The starting design is a 69-residue, four-helix minibinder against a DUF1697 domain-containing protein from Erysipelothrix aquatica.

Target sequence: MTHYVAFLRGINIGGKNIIAMKALKEAFETSGFREVQTYINSGNVIFRTEETDEIHLIGKIEALIQVSFSLTIPVTIRSYENLIRIVQEAPEWWGTKDKSTYHNALFVIEPLTPQDVQDILGPHKEAIETMVIGDGLIYWSCDLASFNKTVGSKLASSKANHGVTVRTANTVKKIIALVERADQKR

Starting binder: MDEDKVTPEELARLIKELRAALEKYGATDEQRDSGMELVFNNPSDFLDYLGDGDKLFEKFLAYYARFRQ

Every structure and outcome here is a model's prediction, untested by experiment.

Binder helix 2 runs through the middle of the interface. Its Asp33 and Glu37 hydrogen-bond to a polar patch around target Thr168, while its Phe40 sits against target Trp140, Phe147, Leu155 and Val166. On one side, helix 1 covers target Phe147; on the other, helix 4 meets the target loops bearing Asn12, Ile18 and Asn41.

Each variant is built on and compared with the parent, the best design so far.

## Variant 1

The calculations indicate that D4S, R32W and N42S disfavor complex formation. Binder Ser4 keeps the backbone hydrogen bond to target Ala156, Ser42 still rests on target Ile13, and position 32 has no lasting contact before or after. These contacts do not explain the decline. The parent stays.

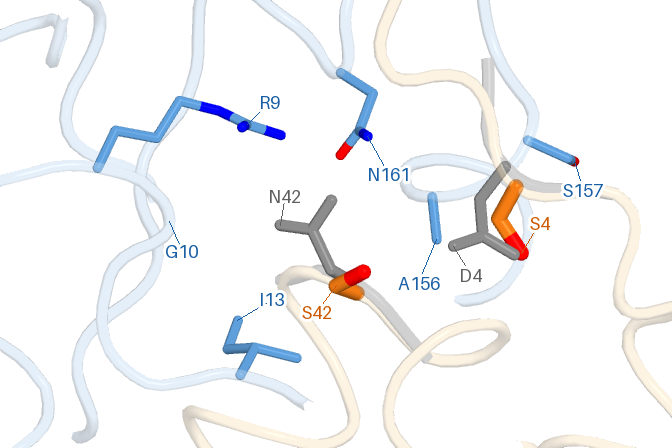
D4S and N42S near target Ala156 and Ile13, with old side chains gray, new ones orange and target residues blue. These views use one predicted model apiece and draw its polar contacts as dashes; only those that persist from model to model count as bonds in the text.

## Variant 2

Carrying D29Y, M36V and Y64S, the binder is predicted to attach far less firmly. In the parent, Asp29 forms a salt bridge with target Lys174, Met36 lies against target Tyr102, and Tyr64 grazes target Asn41. The variant cannot be placed reliably, so lost charge and reduced bulk are only possible causes. The mutations are dropped.

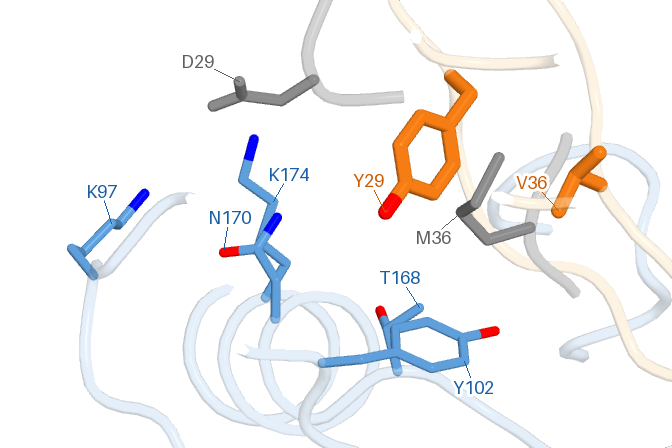
D29Y and M36V laid onto the parent's pose, near target Lys174 and Tyr102.

## Variant 3

For the S34A, R66L and F67W variant, predicted affinity improves. Binder Phe67 touched target Asn12, Ile18 and Asn41; the larger Trp67 reaches target Met21 and Thr38 through Asn41, with a backbone hydrogen bond to Met21. Binder Ala34 trades a hydrogen bond to target Asn41 for packing against Ile40, and binder Leu66 brushes target Ala20. Burying more nonpolar surface plausibly helps, though no single mutation can be credited. This becomes the parent.

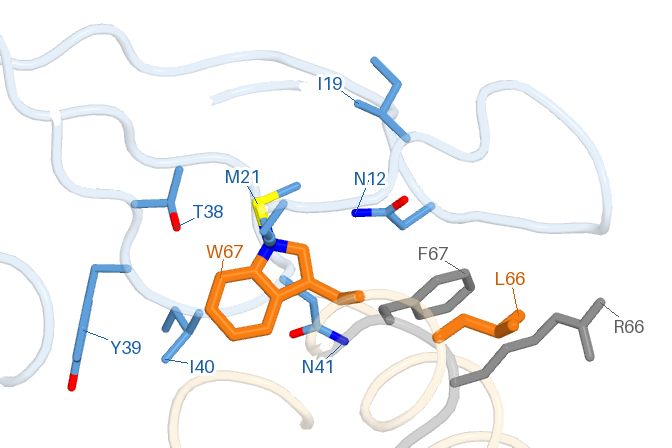
F67W and R66L with target Met21, Thr38, Ile40 and Asn41.

## Variant 4

D29E, Y63I and R68K are computed to favor complex formation. Binder Asp29 only skims target Lys174 in the current parent, whereas Glu29 forms salt bridges with target Lys97 and Lys174, probably thanks to its longer reach. Binder Ile63 gives up tyrosine's hydrogen bonds to the backbone of target Gly14 and Gly15 and settles against Asn12 and Asn41. Binder position 68 stays out of contact. All three mutations carry forward.

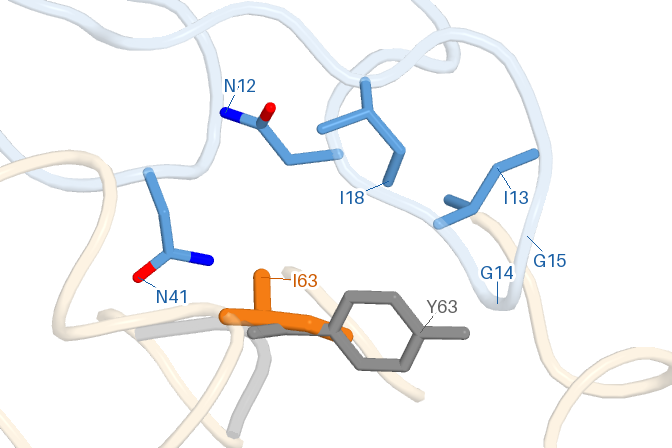
Y63I beside target Asn12, Gly14, Gly15 and Asn41.

## Variant 5

With N41F, D45G and Q69M, the binder is expected to hold much less firmly, and no dependable pose emerges. The parent's Asn41 hydrogen-bonds to the backbone of target Val166, which a phenyl ring cannot do. Glycine removes the side chain that met target Ile13 and may loosen helix 3, while binder Gln69 was only peripheral. The parent is kept.

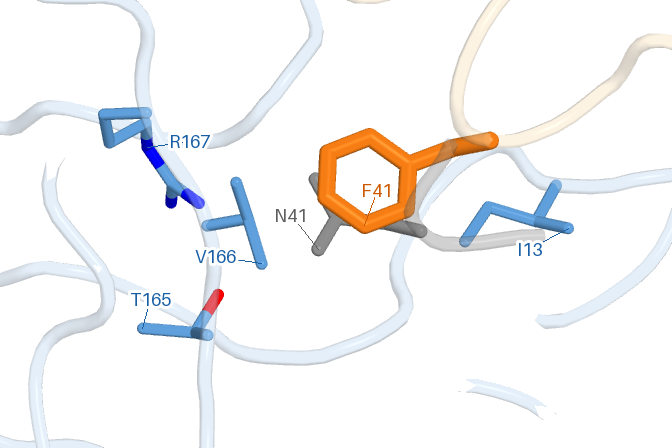
N41F near target Thr165, Val166 and Arg167.

## Variant 6

For I15V, E23K and P43T, modelled affinity declines. Reversing the charge at binder position 23 removes a salt bridge with target Lys99, and binder Arg19 loses its hydrogen bond to that lysine's backbone. Val15 still meets target Phe147, but Thr43 hardly reaches target Ala156, where proline rested. Weaker anchoring of helix 1 may contribute. The parent stays.

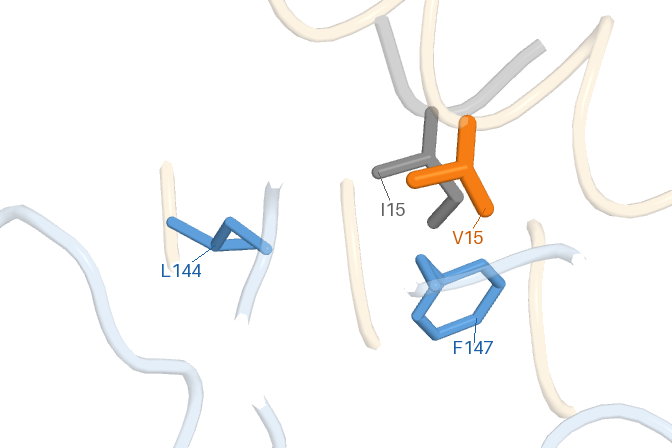
I15V beside target Leu144 and Phe147.

## Variant 7

The calculations indicate that P8N, A12L and D45G strongly disfavor the complex. Binder Asn8 loses proline's packing against target Asn148 and Lys154, and Gly45 scarcely touches target Ile13. Binder Leu12, although larger than alanine, keeps target Asn148 but loses Phe147, suggesting that a small residue lets helix 1 sit closer. None of these is retained.

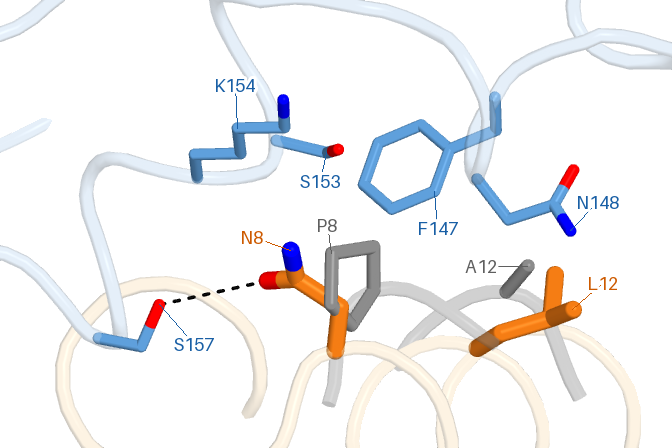
P8N and A12L near target Phe147, Asn148 and Lys154.

## Variant 8

Carrying T7S, K16F and M36F, the binder is predicted to attach more firmly. Binder Phe16 reaches target Phe147, where lysine made no stable contact. Phe36 keeps methionine's contact with target Tyr102 and adds Asn104 and Thr168, while binder position 7 remains uninvolved. Setting aromatic rings against the target's own rings plausibly outweighs losses elsewhere, including binder Arg19's hydrogen bond to target Lys99. This variant becomes the parent.

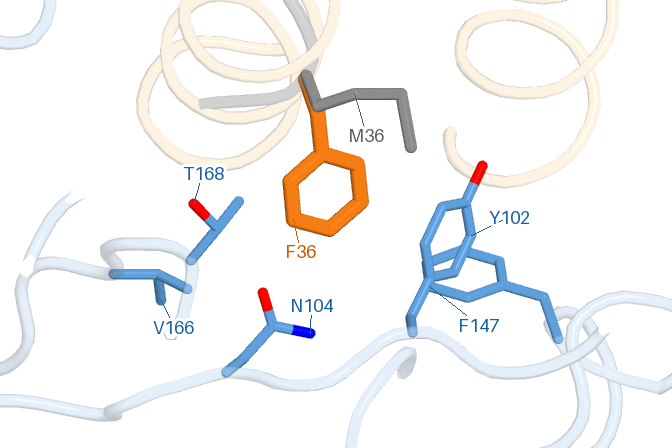
M36F with target Tyr102, Asn104 and Thr168.

## Variant 9

For E37L, N42V and D45Y, computed affinity falls sharply, and the binder's placement becomes uncertain. The parent's Glu37 hydrogen-bonds to target Ser42, Thr168 and Thr171. Leucine's side chain cannot accept these bonds and would likely leave polar groups unsatisfied. The other mutations both alter residues touching target Ile13 and may share responsibility. The parent stands.

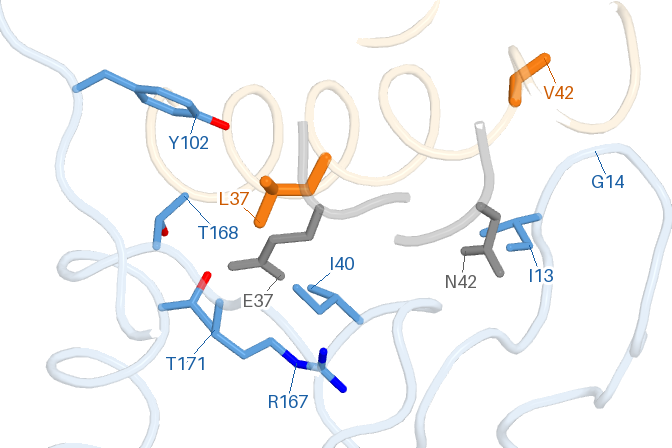
E37L and N42V near target Thr168, Thr171 and Ile13.

## Variant 10

P8Q, L38H and W67Q are calculated to disfavor complex formation. Binder Gln8 gains hydrogen bonds to target Asn148, Thr150 and Ser153, as does binder His38 to target Asn12 and Asn41. Gln67, however, loses tryptophan's contacts with target Ile11, Leu24, Thr38 and Gly43 and its bond to the Ile19 backbone. New hydrogen bonds, which must compete with water, apparently fail to repay the lost packing. The parent is unchanged.

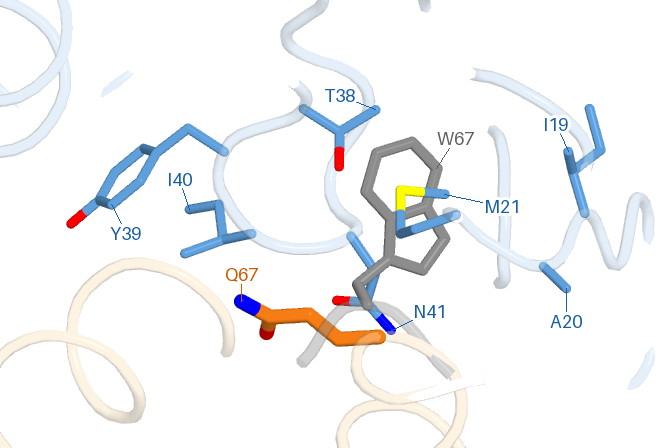
W67Q among target Ile19, Met21, Thr38 and Ile40.

## Variant 11

With E29I, F40L and F46L, predicted attachment is far weaker. There is no trustworthy pose, so the parent offers the only clues. Ile29 cannot keep the salt bridge to target Lys174, Leu40 may underfill the site lined by target Trp140 and Phe147, and Leu46 offers target Ile13 less surface. All three are discarded.

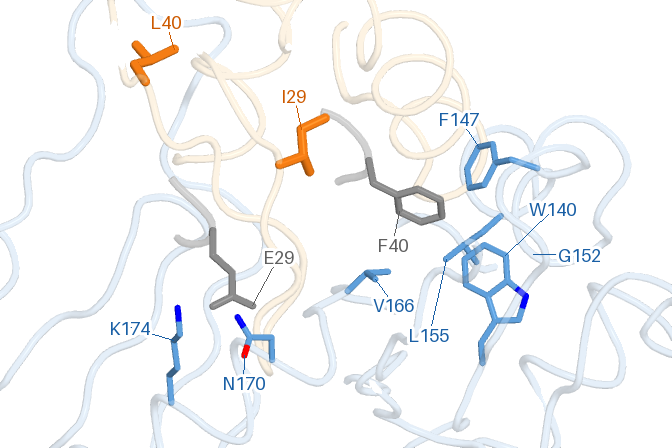
F40L and E29I laid onto the parent's pose, near target Trp140, Phe147 and Lys174.

## Variant 12

For P8D, R19T and W67I, expected affinity drops steeply. Binder Asp8 adds a salt bridge to target Lys154, and Thr19 a hydrogen bond to target Tyr102. Ile67 keeps target Met21 and Asn41 but loses most of tryptophan's other partners, hinting that hydrophobicity without sufficient size is inadequate here. The parent stays.

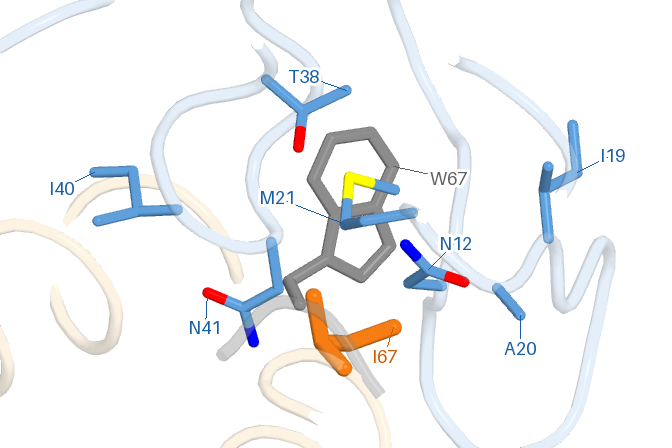
W67I near target Asn12, Met21 and Asn41.

## Variant 13

The model indicates that K5S, L66M and W67N strongly disfavor binding. Binder Ser5 loosens contact with target Ser157, and Met66 keeps target Ile18 but loses Ala20. Binder Asn67 hydrogen-bonds to the backbone of target Met21 yet no longer reaches Ile11, Leu24 or Ile40, probably leaving that nonpolar surface poorly covered. The variant is set aside.

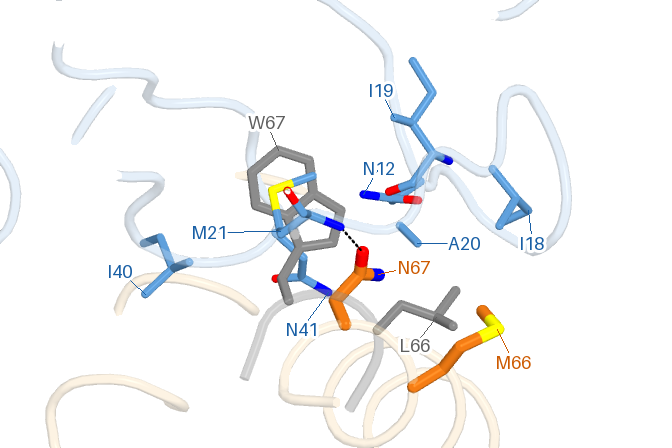
W67N and L66M with target Ile18, Ala20 and Met21.

## Variant 14

Carrying E3Q, L38R and W67H, the binder is predicted to grip far less firmly. Its position 3 stays off the target, while Arg38 exchanges target Ile13 for Asn12, Asn41 and Ser42. Binder His67 retains only a glancing contact with target Asn41, so a small, polar ring seems a poor substitute for the indole. The parent is retained.

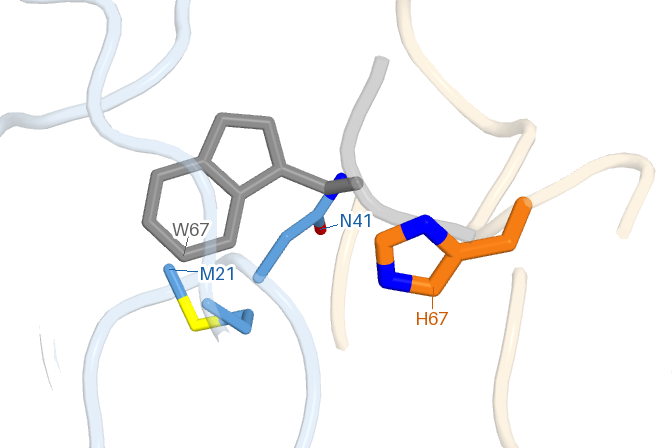
W67H near target Met21 and Asn41, with the parent laid onto the variant's pose.

## Variant 15

For P8H, E29Y and N41S, modelled affinity declines greatly, with no well-defined complex. Binder Tyr29 lacks the charge that paired with target Lys174, Ser41 may be too short to reach the backbone of target Val166, and His8 replaces the proline resting on target Lys154. Their effects cannot be separated, and none carries forward.

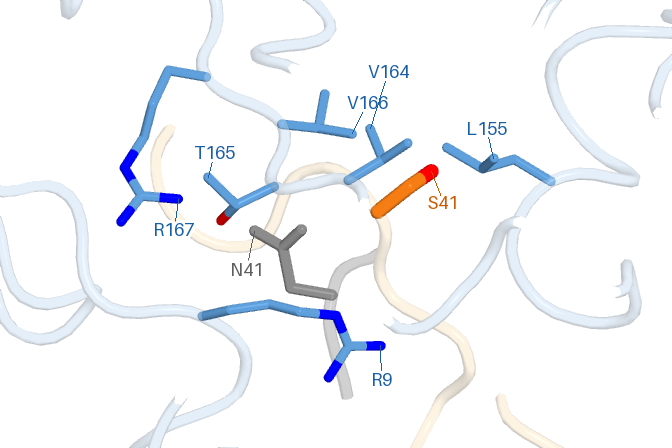
N41S beside target Arg9, Thr165 and Val166.

## Variant 16

V6E, A34S and L38V are computed to disfavor the complex strongly. Local changes look mild: binder Ser34 still meets target Ile40 and Asn41, Val38 still meets target Ile13, and binder position 6 loses only faint contacts. The whole binder shifts, however, and its Leu11 moves from target Phe147 and Ser153 to Ala156 and Ser157. Altered side-chain shapes on helix 2 may reseat it. The parent stays.

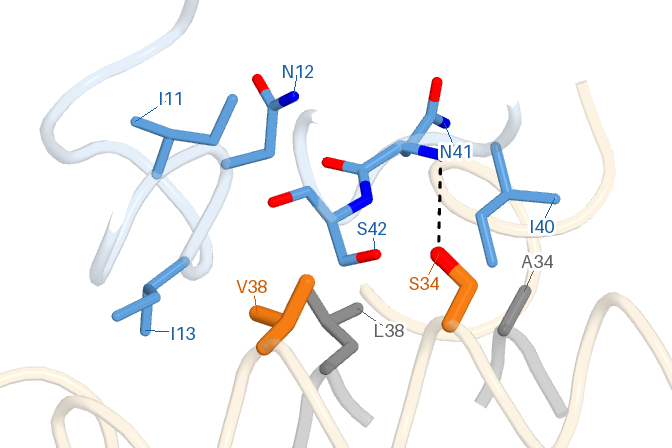
L38V and A34S near target Ile13, Ile40, Asn41 and Ser42.

## Variant 17

With F40H, N42A and D45K, the binder is expected to attach much less firmly. Its Ala42 and Lys45 both preserve contact with target Ile13. Binder His40 gains a hydrogen bond to target Tyr102 but loses Leu155, and burying a polar ring among hydrophobic residues probably carries a desolvation cost. The parent is kept.

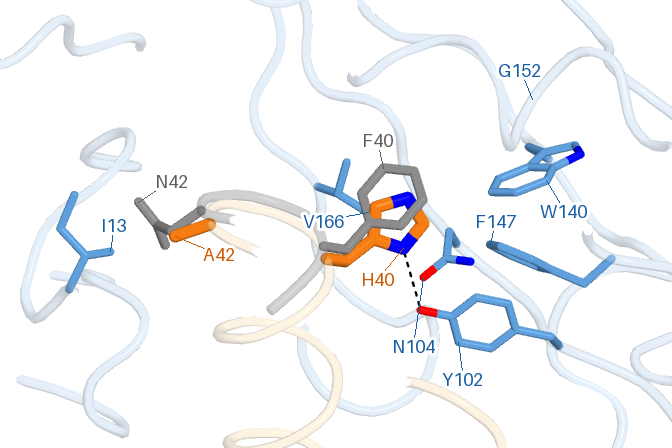
F40H and N42A with target Tyr102, Trp140, Phe147 and Ile13.

## The resulting design

Variant 8 is the best overall, with predicted binding far better than the start. It carries T7S, K16F, D29E, S34A, M36F, Y63I, R66L, F67W and R68K.

Final binder: MDEDKVSPEELARLIFELRAALEKYGATEEQRDAGFELVFNNPSDFLDYLGDGDKLFEKFLAIYALWKQ

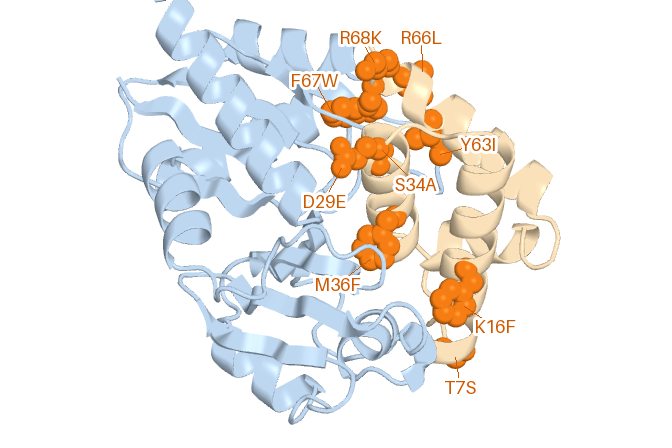
The final complex, with the target pale blue, the binder pale orange and side chains that differ from the start as orange spheres.

Because the mutations come in groups, each position's preference is an inference. The predictions favor a polar center on binder helix 2: Asp33 and Glu37 hydrogen-bonding around target Thr168, Asn41 bonding to the backbone of target Val166, and an acidic residue at 29 facing target Lys174.

Around that center they favor large aromatic side chains. Binder Trp67 covers target Ile11, Met21, Leu24 and Ile40, while phenylalanines at binder positions 16, 36 and 40 engage the surface formed by target Tyr102, Trp140 and Phe147. Small alanines appear to suit binder positions 12 and 34, with binder Leu38 resting against target Ile13.

The predictions argue against shrinking binder Trp67 or Phe40 or making them more polar, and against removing the charges at 29 and 37. Every variant replacing binder Pro8, Leu38, Asn41, Asn42 or Asp45 also fares worse. Above all, they favor preserving the central hydrogen bonds and aromatic packing over trading them for new polar contacts at the edge.